Designing a minibinder against a Dechloromonas HPt domain

How can a binder cover oily side chains while also satisfying the charged and polar groups beside them? This site on an HPt domain-containing protein from Dechloromonas poses that problem, with leucine, valine and methionine among arginines and asparagines on a mostly helical surface.

Target sequence: MSNENAAVVLDTALGLHSMNGNVRLYCRLLKVYRDESAISLPALHSALAEGDAESIEHLAHRLKGGSGTLGLPTVQQAAQALELAAKQGAAAGQLTALLLSLESIQQQGIEAIAEYLALADTSTPEGGSAS

Starting binder, 85 residues: KKKKKKKKKKKKIKEKLIKEFQKALKKLIKDIAEFLDNDNPSDEKEIKEYIKKLKKLKKKFEKAGAKDEVAAVEFFLDFFQSFLQ

Backbone model:
């Protein structure tokens, strides 16, 4: 069994490979992903409450694309599971469990992104550790 | 026997097309990175050209059944469309 099944939250080597090694582009896209997640997770909860499986499928599909591109494989897997369940007409209870799992994993992803972005900002010696 | 050979040939052609389209996407990402490094996100003409190229690649990946690459291209499409708002 490969190490891909280890719970790697943010795989920056995979994400940078998608960006041809461009760290600046990767960081910009990570910021966009973080900001979009703050909108998409509440939208998923609203769609679930309304029984709107088509919106759940669409929003999960977008999360799958972004997480896969940026190197969040566990988020990608959780988003894919939710997308497929919504597409197949799964019961509200199953969709709820999958959304809660996705949300928990995404929160870990956002924390890992924040840590990576903070390290990228402080790696420049312009001000040093003035505090 | 004959059906297995047809299936193997079709899979090989599909894999060749996906690799060709992946190479085009890599080049486009390089162009995108250079564009963003010049801090010129207000150039709507250039942004619209990247959106057009990404839409073309999306269709090619869809025809080839490359679902992961379609999702990746859709992410880049969403990114560029945010610059137009």
């Amino acid at each position: 069994m490969s190490n891909e099944n280890a719970a790697v939250v943010l795989d920056t080597a995979l994400g940078l490979h998608s960006m041809n090694g461009n760290v600046r582009l990767y960081c910009r896209l990570l910021k966009v992903y973080r900001d979009e997640s703050a909108i998409s997770l509440p939208a998923l909860h609203s769609a679930l409450a309304e029984g709107d499986a088509e919106s759940i499928e669409h929003l999960a599909h977008r999360l799958k694309g972004g997480s896969g591109t940026l190197g969040l494989p566990t988020v990608q897997q959780a988003a894919q599971a939710l997308e497929l369940a919504a597409k197949q007409g799964a019961a509200a209870g199953q969709l709820t469990a999958l959304l809660l799992s996705l949300e928990s994993i995404q929160q870990q992803g956002i924390e890992a992104i924040a840590e990576y972005l903070a390290l990228a900002d402080t790696s420049t010696p312009e001000g040093g550790s003035a505090s | 026997k004959k059906k297995k050979k047809k299936k193997k040939k079709k899979k090989k052609i599909k894999e060749k097309l996906i690799k060709e389209f992946q190479k085009a996407l890599k080049k486009l990402i390089k162009d995108i990175a250079e564009f963003l490094d010049n801090d010129n996100p207000s150039d709507e003409k250039e942004i619209k050209e990247y959106i057009k190229k990404l839409k073309k690649l999306k269709k090619k990946f869809e025809k080839a059944g490359a679902k992961d690459e379609v999702a990746a291209v859709e992410f880049f499409l969403d990114f560029f469309q945010s610059f137009l708002q």

All structures and outcomes here are computed, and only experiments could confirm them. Each mutant is built on and compared with the baseline, the best design so far. Substitutions are always in the binder, and target residues are marked as such.

Problem 1. In helix 3, F75 rests against target L29, G66, T69 and L70, E74 hydrogen-bonds to target H61, and A72 grazes target G65 and T69. In helix 1, I32 grazes target L25. What do I32Y, A72T, E74Y and F75I do?

Solution. The mutant comes out behind in the prediction, with no reliable placement on the target. Losing the well-surrounded F75 ring is a plausible cause, though any of the four could contribute.

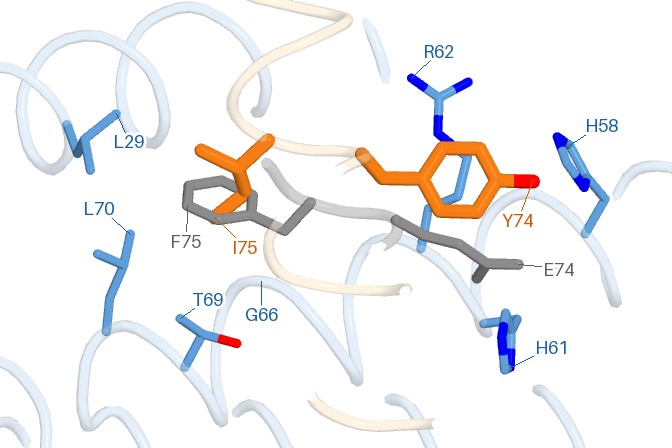
F75I and E74Y near target L29, H61, G66 and T69, with old side chains gray, new ones orange and target residues blue. Each close-up shows one of several predicted models, with close polar atoms joined by dashes; the text counts only contacts that most of the models share.

Problem 2. In helix 1, I29 touches target M19 and D37 forms a salt bridge with target R24. In helix 3, F75 and F79 share target L29. How does I29K, D37W, F75V and F79I fare as a set?

Solution. It is a poorer predicted binder, and its position is uncertain. Shrinking two rings, removing an acid and placing a charge against methionine may each cost something.

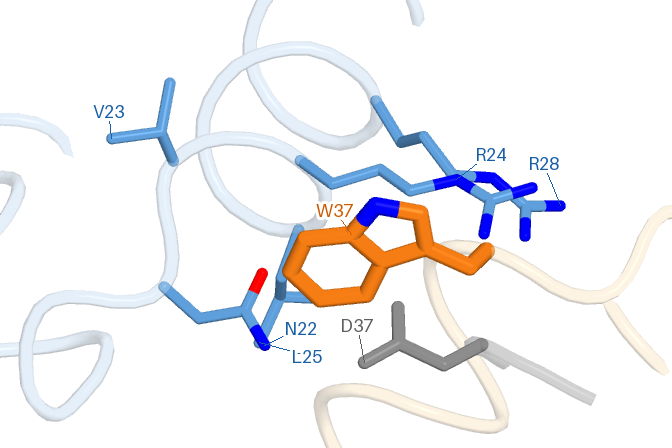
D37W overlaid on the baseline pose, near target N22, R24 and R28.

Problem 3. L36 in helix 1 lies against target R28, while P41 in the following loop has no lasting contact. What happens with L36V and P41E?

Solution. The modelled interface improves greatly, and this becomes the baseline. V36 nestles against target R24 and L25, and E41 forms a salt bridge with target R28. I32 now presses on target L25, and D37 hydrogen-bonds to target N22. The smaller valine may let the helix settle while glutamate pairs with the arginine, but their contributions cannot be separated.

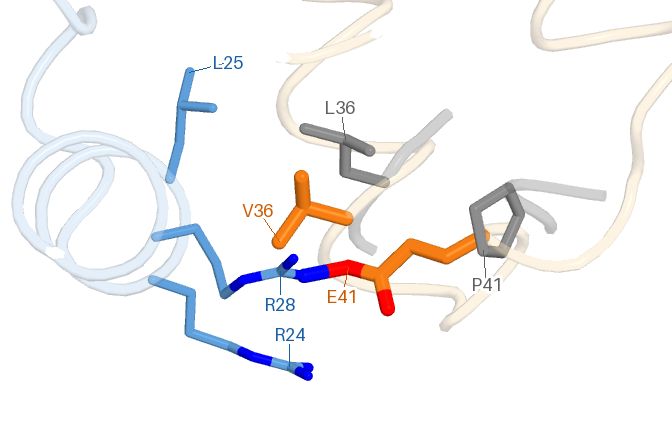
L36V and P41E with target R24, L25 and R28.

Problem 4. E41 pairs with target R28, and F75 now reaches target V32 and Y33 besides its earlier partners. What follows from E41Q and F75I?

Solution. The mutant falls behind in the prediction. Q41 only brushes target R28, and I75 retains just target T69. Glutamine has glutamate's size without its charge, and isoleucine probably cannot span the surface that a flat ring covers.

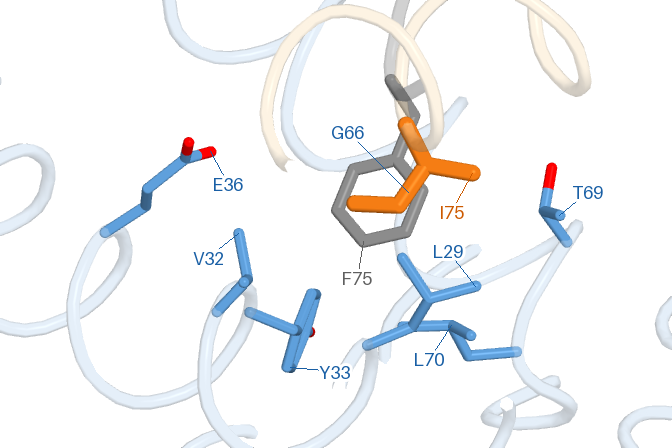
F75I among target L29, V32, Y33, T69 and L70.

Problem 5. Along helix 1, K30 leans on target N20 and I32 on target L25. What is the effect of K30R with I32T?

Solution. The modelled interface deteriorates sharply. Neither new residue holds a contact, and V36, D37 and D39 each lose an interaction with target R24. Small, polar threonine may support the helix less well, though the arginine could share the blame.

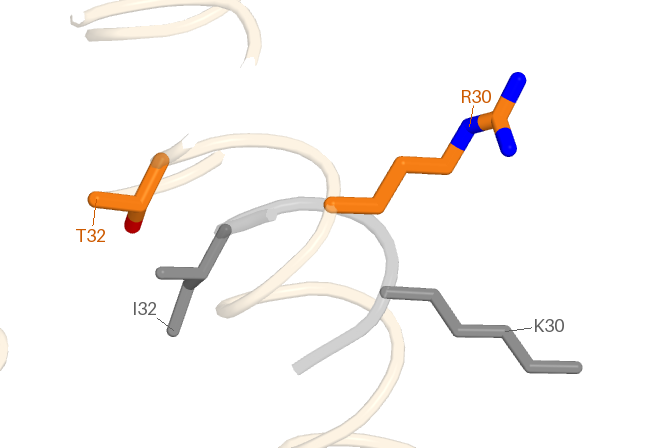
I32T and K30R, with the old binder overlaid on the new pose.

Problem 6. A33 in helix 1 sits against target N22, and F79 against target R28, L29 and V32. Where do A33L and F79I lead?

Solution. The result is a far poorer predicted binder with no dependable pose. Leucine may crowd a close approach to the target loop, while isoleucine offers less surface than the ring.

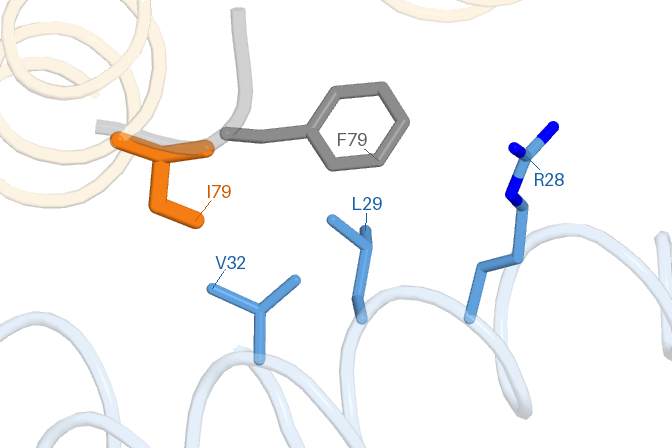
F79I beside target R28, L29 and V32.

Problem 7. I32 touches target L25, D37 and loop residue D39 both pair with target R24, and F83 in helix 3 meets target R28. What about I32Y, D37Q, D39Q and F83D?

Solution. This mutant comes out far behind in the prediction. Y32 still touches target L25 and D83 bridges to target R28, but E41 loses its own bridge and both glutamines disengage. The new ion pair apparently cannot repay those lost.

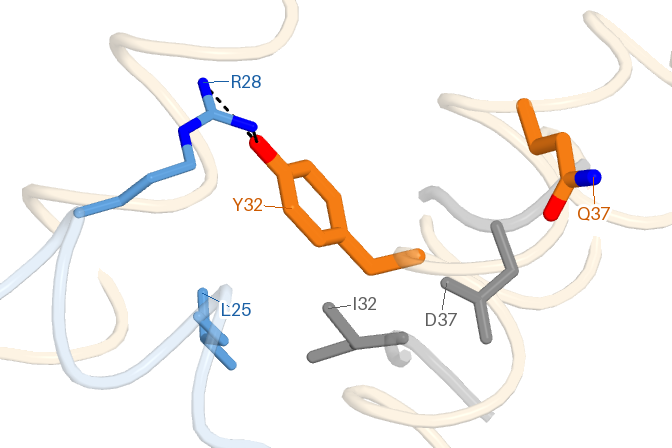
D37Q and I32Y near target L25 and R28, with the old binder overlaid on the new pose.

Problem 8. K30 contacts target N20, and E41 pairs with target R28. What if K30E and E41K reverse both charges?

Solution. Predicted binding is much poorer. E30 keeps the contact with target N20, but K41 finds no partner and D37 loses its backbone hydrogen bond with target R24. Replacing attraction to target R28 with repulsion is the likeliest explanation.

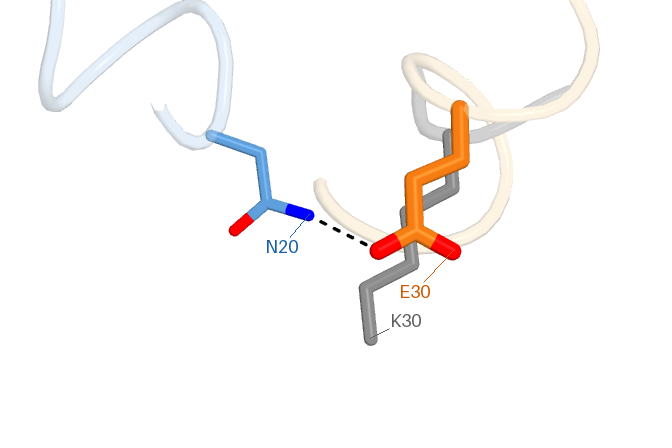
K30E beside target N20.

Problem 9. K2 and K4, early in helix 1, make no persistent contact with the target. What do K2Y and K4Y bring?

Solution. The mutant comes out ahead in the prediction, and both substitutions are kept. Neither tyrosine engages the target, and F79 loses touch with target V32, so the contacts do not explain the gain.

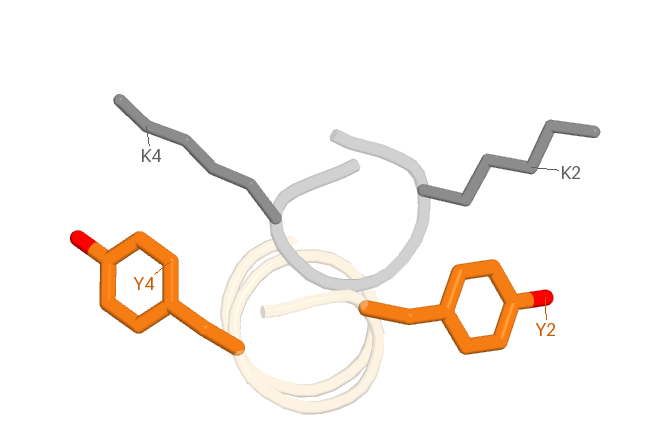
K2Y and K4Y, with the old binder overlaid on the new pose.

Problem 10. A33 touches target N22, whereas K1 and K3 at the N-terminus and E44 in helix 2 have no stable partners on the target. How do K1S, K3R, A33G and E44K perform?

Solution. They give a better predicted binder, which becomes the baseline. G33 makes a backbone hydrogen bond with target N22, and the other three remain unengaged. Removing the methyl group may allow a closer approach, although that change is not tested alone.

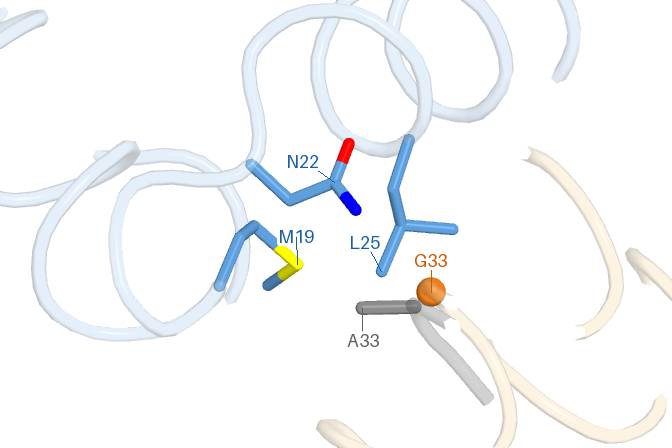
A33G with target M19, N22 and L25.

Problem 11. A24 in helix 1 has no regular target contact, and F83 now only skims target R28. What comes of A24E and F83L?

Solution. The prediction is essentially level, so the baseline stays. E24 remains unengaged, L83 skims the same arginine, and F79 regains target V32. Neither substituted position seems to carry much of this interface.

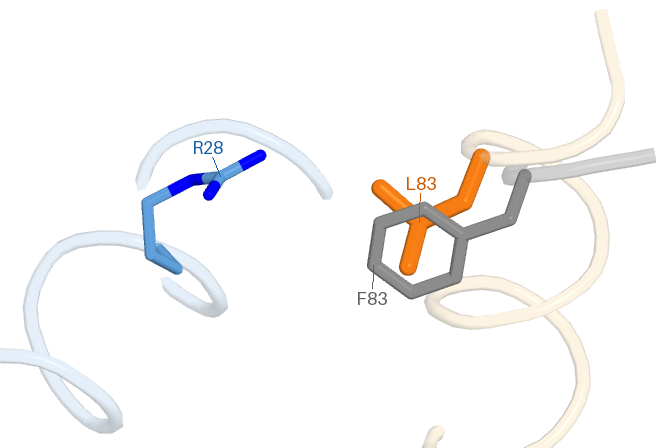
F83L beside target R28.

Problem 12. In helix 3, V70 lacks a lasting contact and A72 lightly touches target G65 and T69. What do V70I and A72I change?

Solution. The modelled interface deteriorates. I70 gains no partner and I72 merely grazes target T69, while target V32 passes from F75 to F79. The added bulk may shift the helix without adding useful packing.

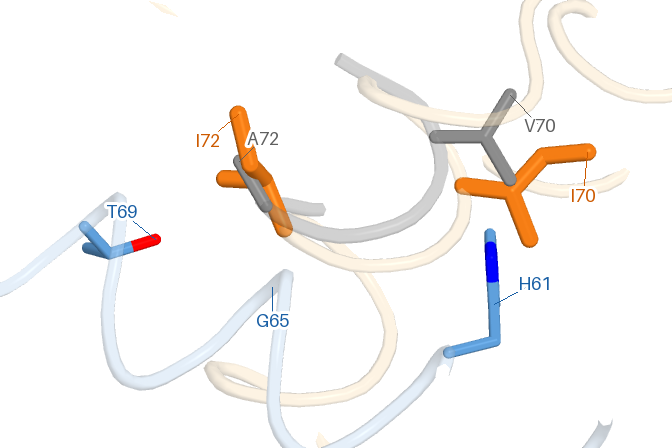
A72I and V70I near target H61, G65 and T69.

Problem 13. E41 bridges to target R28, and F79 rests on target L29. How does E41M with F79I compare?

Solution. It lands far behind in the prediction. M41 disengages, and although I79 touches target L29 and V32, F75 loses target V32 and D78 loses target E36. The missing charge and rearranged packing probably both matter.

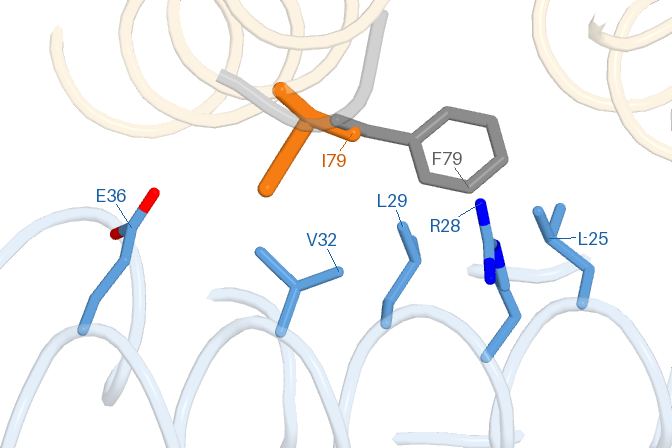
F79I among target L25, R28, L29 and V32.

Problem 14. D37 hydrogen-bonds to target N22 and R24, and E74 to target H61. E41 pairs with target R28, and F75 covers the patch around target L29. What results from D37L, E41L, E74K and F75L?

Solution. This is a much poorer predicted binder that cannot be placed reliably. Leucine side chains offer no hydrogen bonds and less surface than phenylalanine, so several anchors presumably weaken together.

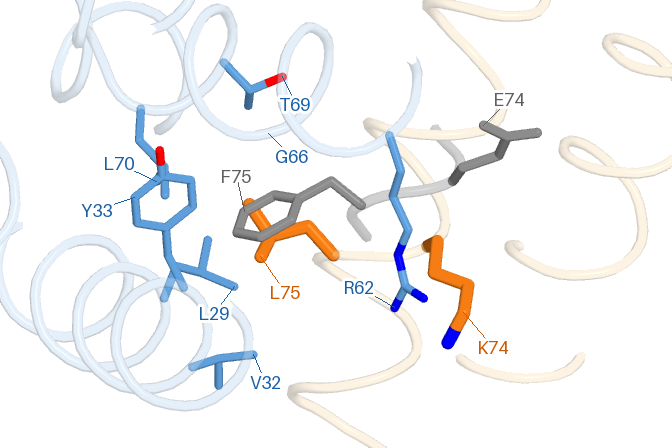
F75L and E74K near target L29, Y33, R62 and T69.

Problem 15. K26 in helix 1 lies along target N20 and shares a backbone hydrogen bond with it, while A72 grazes target G65 and T69. What happens with K26I and A72I?

Solution. The modelled interface deteriorates markedly. I26 keeps the hydrogen bond but loses the packing, I72 just brushes target T69, and D68 loses its salt bridge with target K64. Both mutants containing A72I fall behind, suggesting limited room there.

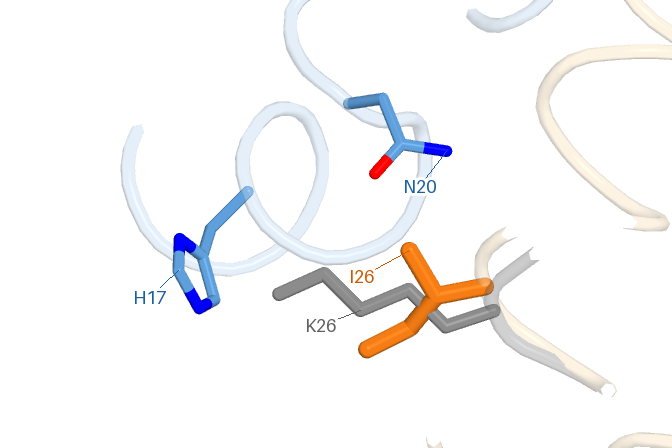
K26I with target H17 and N20.

Problem 16. I29 sits on target M19, and A71 in helix 3 on target H61. How do I29L and A71D fare?

Solution. The prediction puts them far behind. L29 leaves target M19 for glancing contacts with target S18, N20 and L25. D71 bridges to target K64, but D68 loses that same partner, and F75 slips off target V32. The salt bridge is only exchanged, and isoleucine's branching may fit the methionine better.

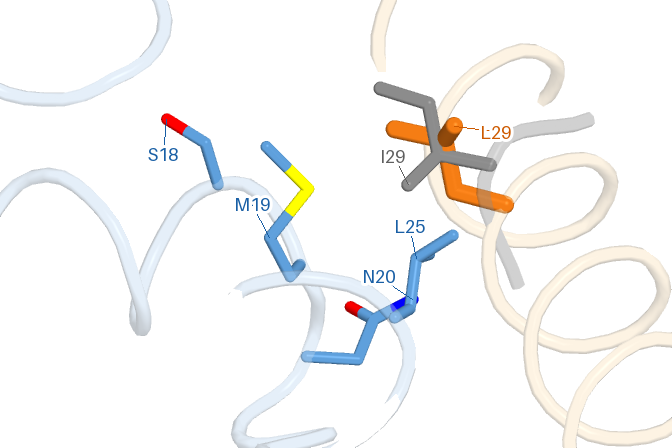
I29L among target S18, M19, N20 and L25.

Problem 17. V36 fits against target R24 and L25, and E41 pairs with target R28. What do V36S and E41K do?

Solution. They make a far poorer predicted binder with no trustworthy pose. Serine likely gives up nonpolar packing, while lysine again puts a positive charge where an acid meets arginine.

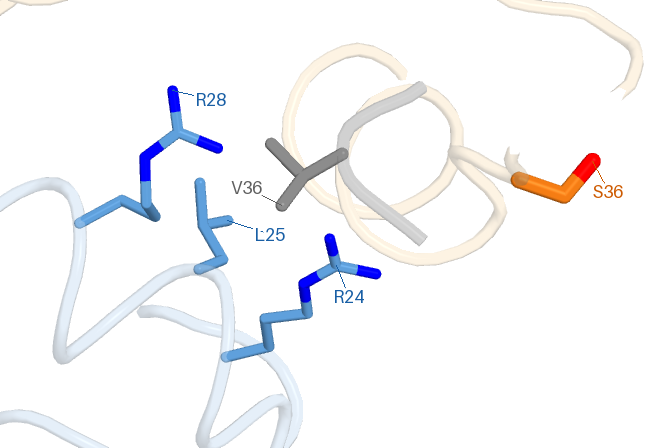
V36S overlaid on the baseline pose, near target R24, L25 and R28.

The best design overall is mutant 10, carrying K1S, K2Y, K3R, K4Y, A33G, L36V, P41E and E44K. It is a far better predicted binder than the start, with a confidently modelled interface.

Final sequence: SYRYKKKKKKKKIKEKLIKEFQKALKKLIKDIGEFVDNDNESDKKEIKEYIKKLKKLKKKFEKAGAKDEVAAVEFFLDFFQSFLQ

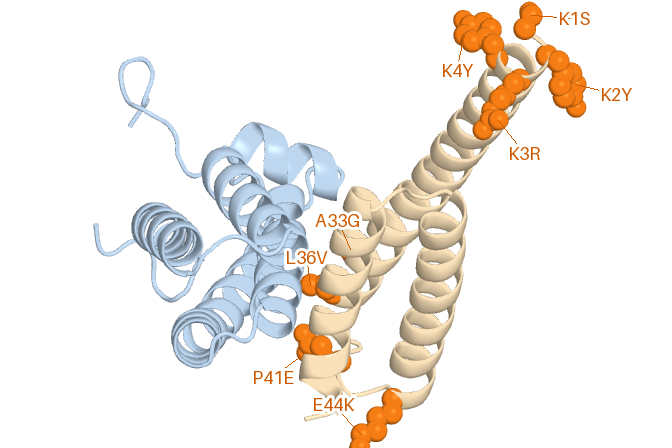
The final complex, with the target pale blue, the binder pale orange and side chains that differ from the start as orange spheres.

The predictions favor a nonpolar center bordered by acids. F75, F76 and F79 gather around target L29, with F75 reaching the most neighbors, while branched I29, I32 and V36 cover target M19 and L25. At the border, D39, E41, D68 and D78 pair with target R24, R28, K64 and R62, respectively. Hydrogen bonds link K26 to target N20, a small G33 and D37 to target N22, and E74 to target H61.

Because every mutant combines substitutions, lessons about single positions remain inferences. Still, the predictions favor keeping acids at binder positions 37, 39 and 41, and avoiding aliphatic replacements at 75 and 79, small polar residues at 32 and 36, and extra bulk at 33 and 72.